Antibody Fv design against a MerR-type helix-turn-helix protein

The target was an HTH merR-type domain-containing protein from unclassified Candidatus Omnitrophota, possibly a single domain of it.

Target: MVNKKLISAKAIAAQAHVSYAAINHYTDMGLLDVVARQNRVRMYDSEVVLERLMLVSKLINEGYTLRVIVKILKEKGQETA

Starting Fv: VH: EVQLVESGGGLVKPGGSLKLSCTASGFTFSSYDMSWVRQTPEKRLEWVAFIDGDGSYKYYPDTVKGRFTISRDNAENTLYLQMSSLKSEDTAIYYCAREYYDDIAYWGLGTTLTVSS VL: DIQMTQSPSSLSASLGGRVTITCKASQDIENVLAWYQHKPGKGPRLLIHYASRLQPGIPSRFSGSGSGRDYSFSISNLEPEDVATYYCLQESPNLSFGAGTKLELK

This is the structural model for those sequences.
């Protein structure tokens, strides 16, 4: 794993103005990926997660449901990976 | 009803070994990260082990690293703590705890380990 | 690593009163701090997480505040069931409990 700038779920919620419950829900759905742990605390790649949250917000504003957004992003992630 | 029931505590001589168990019920065990936390005779709380839901990531503080091993059997809804090379300072009440995301939210009743000659 | 200094070590207060307990971290912990209640014969109970967020099901007479290195926990309208030992826990970057505060009623 490349050592990227890491951010916790609680810090994401504060920084991105998204509820902690939403961050947890998005993680459960596979929209956000835990990339490491600092002790026991879930850590995310800061650049990736913030970019992903912006994209999710845009797609919600365009009328997509979260279930559809998950499907879209997982298919696109597979193609670009 | 969420329940966590620890067992396996007892009296052990220094240098000895003991395995603690924690049986979980009332929730999908494999979906939750788990911890062991102990309370010393001086009433201090000390975290001693962490394991994630599928058992792939474990973490220990330096005080127990190399002597304690956390594990889980998700088919049996059971969390374990294998302790070896026990010292008198390991005497404590040991709590099994369920994580709720990043917080240690639910704790069991505890099981007592006494390390004494 | 980060150390938590909790004070006072014990306190005594009257029913219906208010108490405040403090925890000071050795460095900025960015509000990643929880407060627990522990009664004999029971497991600890999470009251407050992320410095000020009340856990579901916990009475609103419990509260938390603070930032940076300095955090406070208060109980208002003290009831007999509040007799317990209270602990802060710093959860990131490491795990460190405060030494605890034993609360008694007069």
């Amino acid at each position: 794993m490349v050592n990227k700038k890491l951010i916790s779920a609680k810090a994401i919620a504060a920084q991105a103005h998204v509820s902690y419950a939403a961050i947890n829900h998005y993680t459960d759905m596979g929209l956000l990926d835990v990339v490491a742990r600092q002790n026991r605390v879930r850590m995310y790649d800061s650049e990736v997660v913030l970019e992903r949250l912006m994209l999710v917000s845009k797609l919600i504003n365009e009328g997509y449901t979260l279930r559809v957004i998950v499907k879209i992003l997982k298919e696109k992630g597979q193609e670009t990976a | 009803e969420v329940q966590l029931v620890e067992s396996g505590g007892g009296l052990v001589k220094p240098g000895g070994s003991l395995k603690l168990s924690c049986t979980a019920s009332g929730f999908t065990f494999s979906s939750y990260d788990m911890s062991w936390v102990r309370q010393t005779p001086e009433k201090r709380l000390e975290w001693v082990a962490f394991i994630d839901g599928d058992g792939s990531y474990k973490y220990y503080p330096d005080t127990v690293k190399g002597r304690f091993t956390i594990s889980r059997d998700n088919a049996e809804n059971t969390l374990y703590l294998q302790m070896s090379s026990l010292k008198s300072e390991d005497t404590a009440i040991y709590y099994c705890a369920r994580e709720y995301y990043d917080d240690i939210a639910y704790w069991g009743l505890g099981t007592t380990l006494t390390v004494s000659s | 690593d980060i150390q938590m200094t909790q004070s006072p070590s014990s306190l005594s207060a009257s029913l219906g009163g208010r108490v405040t307990i403090t925890c000071k971290a050795s460095q900025d912990i960015e509000n990643v701090l929880a407060w627990y209640q522990h009664k004999p014969g029971k497991g600890p109970r999470l009251l407050i997480h992320y410095a000020s967020r009340l856990q579901p099901g916990i009475p609103s007479r419990f509260s938390g505040s603070g930032s940076g290195r300095d955090y406070s926990f208060s109980i208002s309208n003290l009831e007999p069931e509040d007799v317990a030992t209270y602990y802060c826990l710093q959860e990131s970057p490491n795990l460190s409990f405060g030494a605890g505060t034993k609360l008694e009623l007069k």

The site combined helical residues, including K10, Y20, N24 and D28, with a strand-loop-strand stretch from R37 to M43. Target residues carry no prefix, while H: and L: mark the antibody's heavy and light chains, each numbered sequentially. All structures and binding outcomes here were predicted by computation, and none was measured.

1. L:L95V, in CDR-L3, ranked higher than the starting design and became the incumbent. Valine kept leucine's contact with R40. H:W47 also came against R40, and L:E91 traded its salt bridge with K10 for one with R40. The shorter side chain may have let its neighbors close around that arginine.

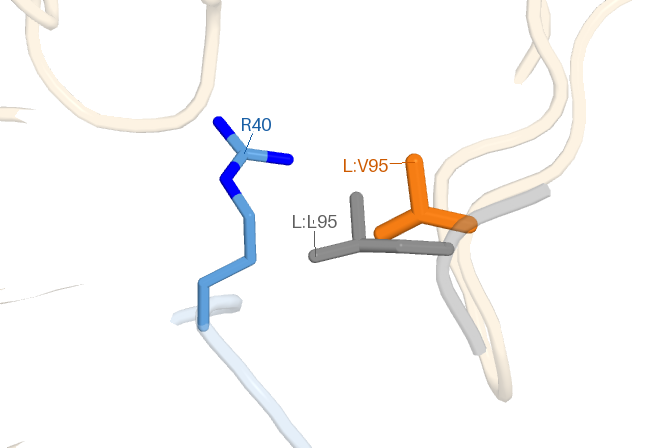
L:L95V beside R40, with the old side chain gray, the new one orange and target residues blue. Throughout, dashed lines are the polar contacts of just the one model drawn; the description keeps to bonds found in a majority of the models.

2. H:S35A, in CDR-H1, was disfavored by the calculation. Serine had only grazed R40, and the mutant could not be placed reliably on the target. So faint a contact did not explain the loss.

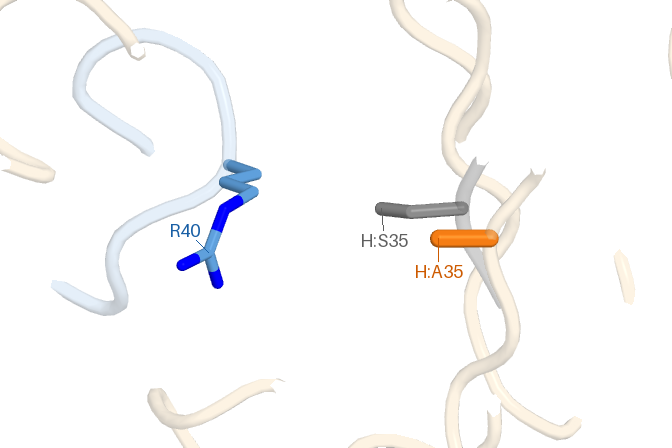
H:S35A with target residue R40.

3. H:Y101F, in CDR-H3, ranked lower. Tyrosine had rested against N24, D28 and R42 and hydrogen-bonded to D28. Phenylalanine lacks the hydroxyl, but without a trustworthy model of the mutant complex, the cause remained open.

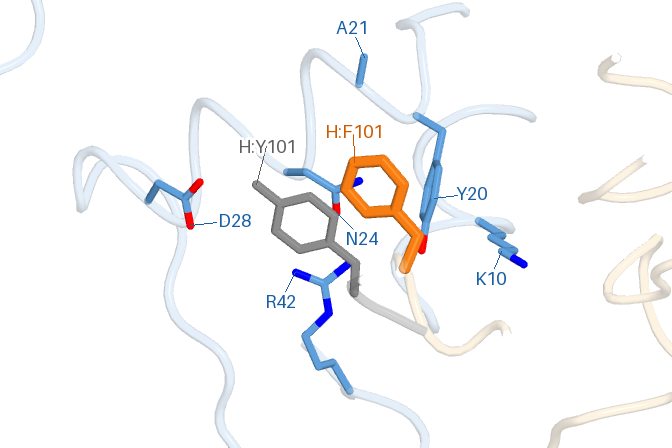
H:Y101F laid onto the earlier pose, near Y20, N24, D28 and R42.

4. The calculation disfavored H:E99D in CDR-H3. Glutamate had formed a salt bridge with R40, whereas the mutant's placement was uncertain. Aspartate keeps the charge but is one methylene shorter, suggesting that reach mattered.

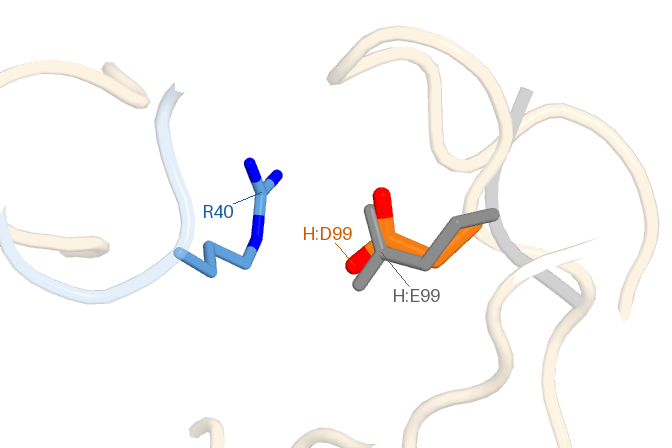
H:E99D with target residue R40.

5. L:S92L, in CDR-L3, was favored by the calculation and carried forward. Serine's hydrogen bond to Q38 gave way to leucine packing against Q38 and V41. Covering this partly nonpolar strand surface was apparently worth more than the polar bond.

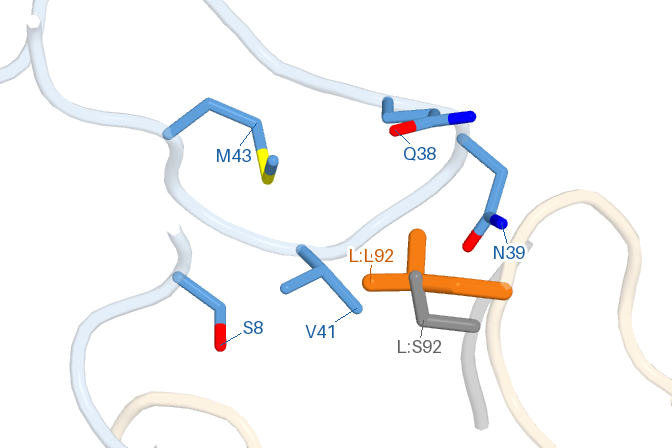
L:S92L near Q38, V41 and M43.

6. L:L92N, at the same position, ranked below the incumbent. Asparagine held no persistent target contact where leucine had covered Q38 and V41. L:E91 picked up V41, but L:V95 lost R40. The two side chains are similar in size, so leucine's nonpolar character probably made the difference.

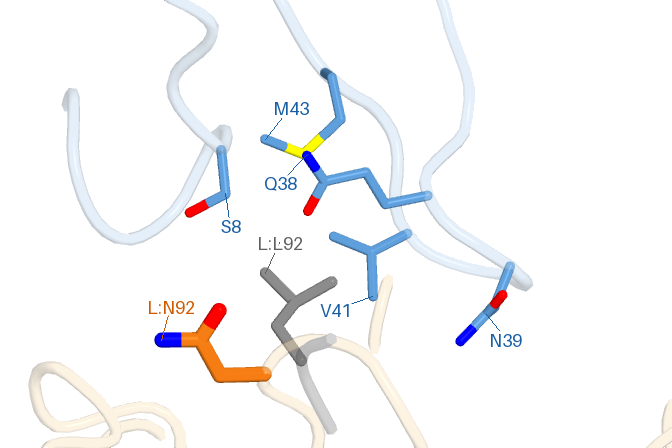
L:L92N near Q38, V41 and M43.

7. H:D102S, in CDR-H3, ranked far lower. Aspartate had formed a salt bridge with R42 and hydrogen bonds to Y20 and the R42 backbone, while its own backbone bonded to Y20 and R40. No dependable complex emerged with serine, which is shorter and neutral and presumably could not sustain that network.

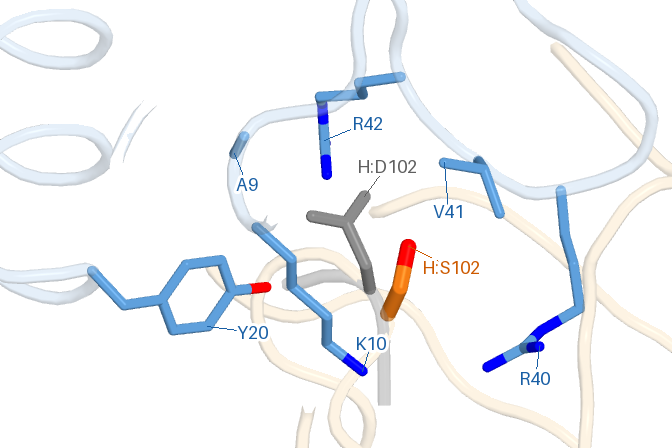
H:D102S among K10, Y20, R40, V41 and R42.

8. H:Y101A was strongly disfavored. Tyrosine had lain against N24 and R42 and bonded to D28, and the mutant had no reliable binding geometry. A lone methyl group likely left too little side chain to meet the helix face.

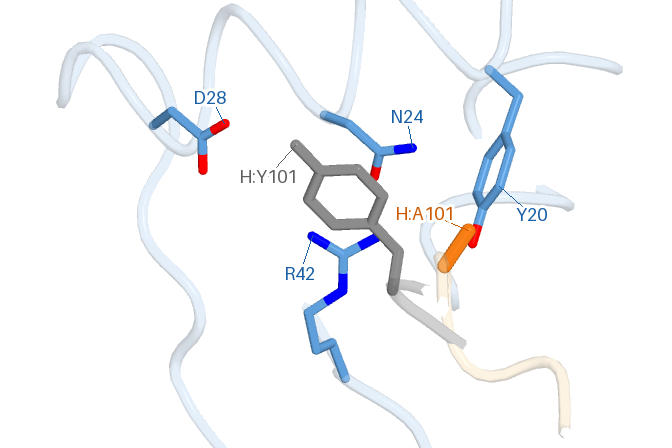
H:Y101A laid onto the earlier pose, near Y20, N24, D28 and R42.

9. Together, the CDR-H3 swaps H:Y101R, H:D102E and H:D103G ranked far below the incumbent. They replaced the ring beside N24 and R42, lengthened the acid paired with R42, and removed the acid paired with K10. The mutant could not be positioned with confidence, and no single swap could be blamed.

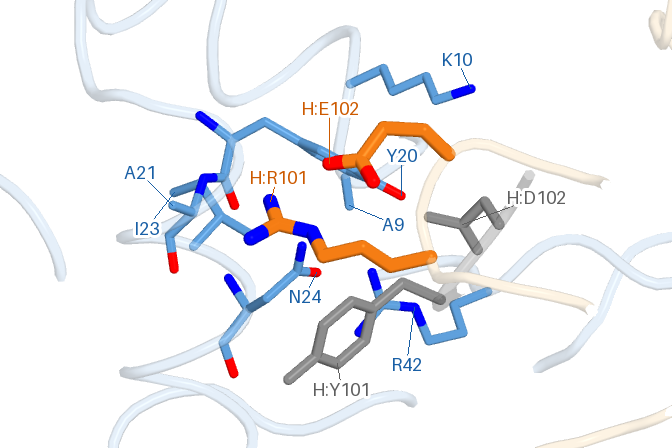
H:Y101R and H:D102E laid onto the earlier pose, near K10, Y20, N24 and R42.

10. L:Y50L, in CDR-L2, ranked far higher and became the incumbent. Tyrosine had touched K10, A11 and A14, whereas leucine sat against K10 and Y20. H:Y101 gained packing with Y20, L:V32 gained K10 as L:H49 lost it, and L:R53 bonded to the A13 backbone. A compact aliphatic group may have fitted better between the lysine's hydrocarbon stem and the Y20 ring.

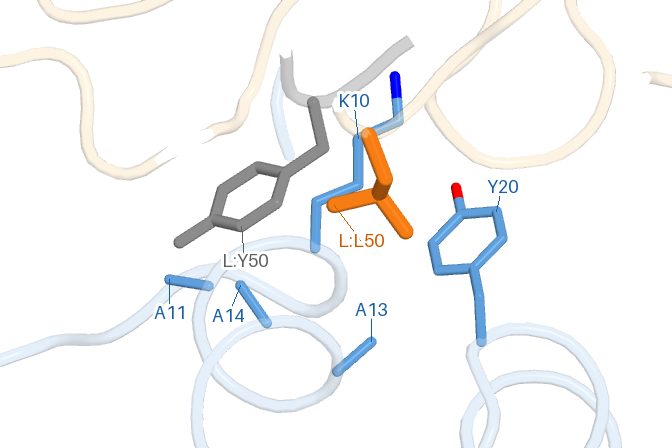
L:Y50L near K10, A11, A14 and Y20.

11. The combination of H:D52Q and H:Y59G in CDR-H2 with L:R53Y in CDR-L2 was favored, and all three were kept. Glutamine hydrogen-bonded to R37, which aspartate had scarcely reached. Glycine gave up most of tyrosine's contact with N39, where H:Y57 now packed, and L:Y53 made no lasting contact in place of arginine's bond to A13. H:D102 gained a salt bridge with R37 but lost its bonds to Y20, which now bonded to the H:Y101 backbone. L:E91 lost a backbone bond to N39. Better engagement of R37 may have helped, though no swap was tested alone.

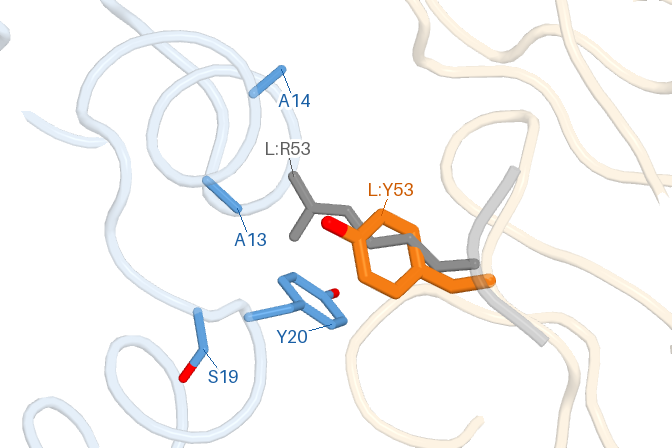
L:R53Y near A13, A14 and Y20.

12. H:Y101L ranked about level with the incumbent and was not adopted. Leucine kept the backbone bond to Y20 and the packing against Y20 and N24, but lost D28 and R42. The D28 hydrogen bond thus appeared dispensable in this background. Phenylalanine and alanine had been tried on earlier incumbents, so the comparison was imperfect.

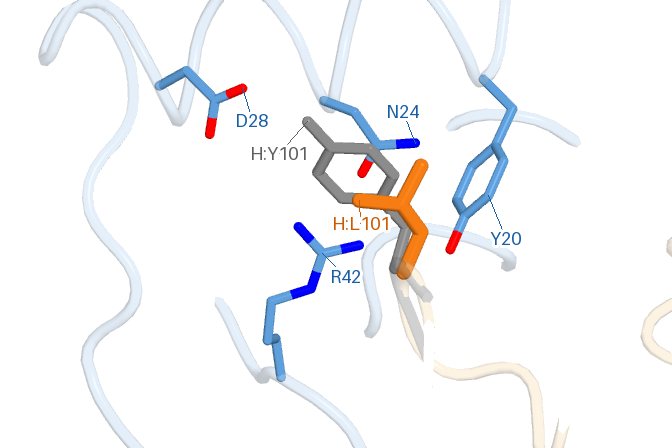
H:Y101L near Y20, N24, D28 and R42.

13. The calculation strongly disfavored H:I104W in CDR-H3 combined with L:E91R and L:L92D in CDR-L3. The binder shifted, and tryptophan only brushed R40, which isoleucine had lain against. L:R91 put positive charge near R40 in place of salt bridges with K10 and R40. L:D92 bonded to S8 and K10 and kept V41, but lost Q38 and M43. H:Y101 also lost Y20, and H:D102 its backbone bond to K10. Charge repulsion was a plausible, though not isolated, cause.

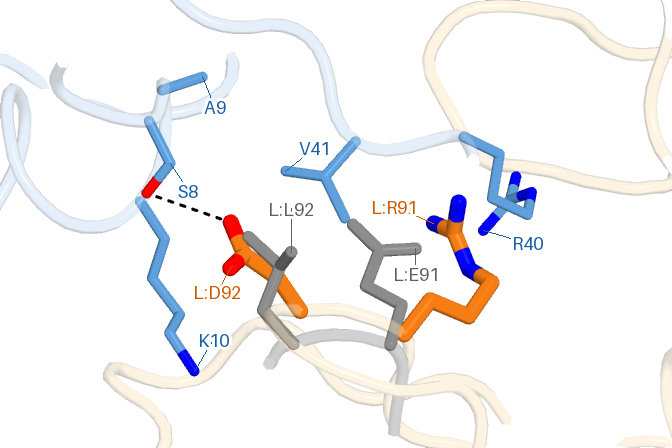
L:L92D and L:E91R near S8, K10, R40 and V41, with the old binder laid onto the new pose.

14. L:V32S, in CDR-L1, left the ranking essentially unchanged, and the incumbent stayed. Valine had leaned on K10, while serine hardly reached it, suggesting that this contact contributed little.

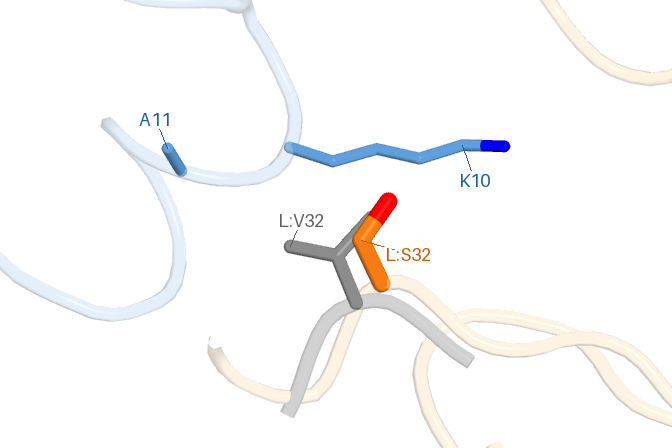
L:V32S beside K10 and A11.

15. A mutant with H:G59N in CDR-H2 plus H:D102S and H:I104T in CDR-H3 ranked much lower. Glycine had been marginal at N39, but aspartate had bridged R37 and R42, and isoleucine had contacted R40. No credible arrangement was found for the mutant. H:D102S was the likeliest cause, having been strongly disfavored alone in mutant 7.

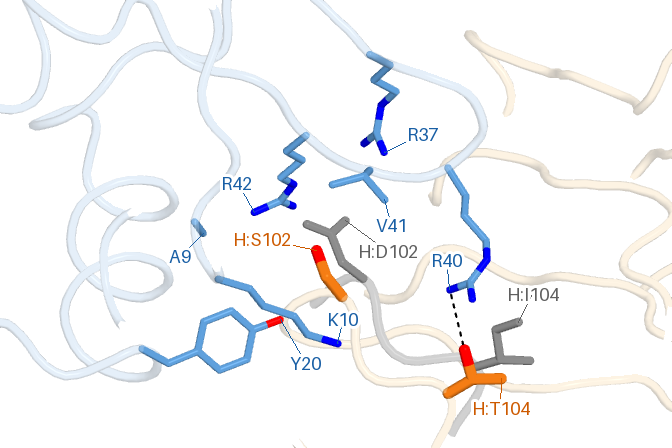
H:D102S and H:I104T near K10, R37, R40 and R42.

The best design overall was mutant 11, carrying H:D52Q, H:Y59G, L:Y50L, L:R53Y, L:S92L and L:L95V. It ranked far above the start, with a confidently predicted interface.

Final Fv: VH: EVQLVESGGGLVKPGGSLKLSCTASGFTFSSYDMSWVRQTPEKRLEWVAFIQGDGSYKGYPDTVKGRFTISRDNAENTLYLQMSSLKSEDTAIYYCAREYYDDIAYWGLGTTLTVSS VL: DIQMTQSPSSLSASLGGRVTITCKASQDIENVLAWYQHKPGKGPRLLIHLASYLQPGIPSRFSGSGSGRDYSFSISNLEPEDVATYYCLQELPNVSFGAGTKLELK

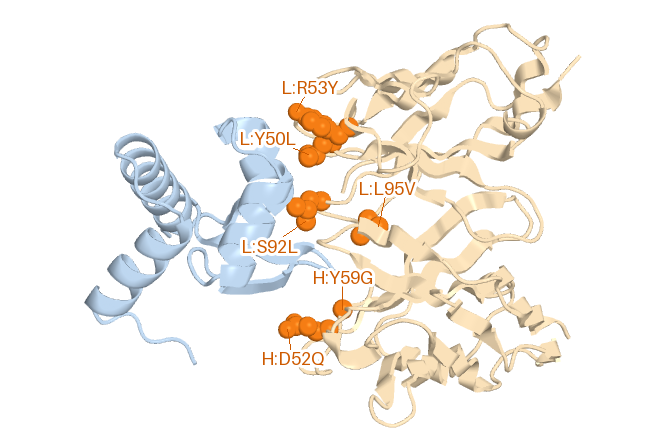
The final complex, with the target pale blue, the binder pale orange and side chains differing from the start as orange spheres.

Overall, the predictions favored acidic side chains facing this target's basic residues: aspartate at H:102 for R37 and R42, and glutamate's reach at H:99 for R40. H:D33 paired with R37, H:D103 with K10, and L:E91 with both K10 and R40, although these were never changed alone. Around those charges, the predictions favored modest aliphatic groups: leucine at L:50 against K10 and Y20, leucine at L:92 over Q38, V41 and M43, and valine at L:95 beside R40. At H:101, tyrosine or, in the final background, leucine served against Y20 and N24. The changes to avoid, by these calculations, were shortening or neutralizing the key CDR-H3 acids, alanine at H:35 or H:101, phenylalanine at H:101, a polar residue at L:92 and, less certainly, positive charge beside R40.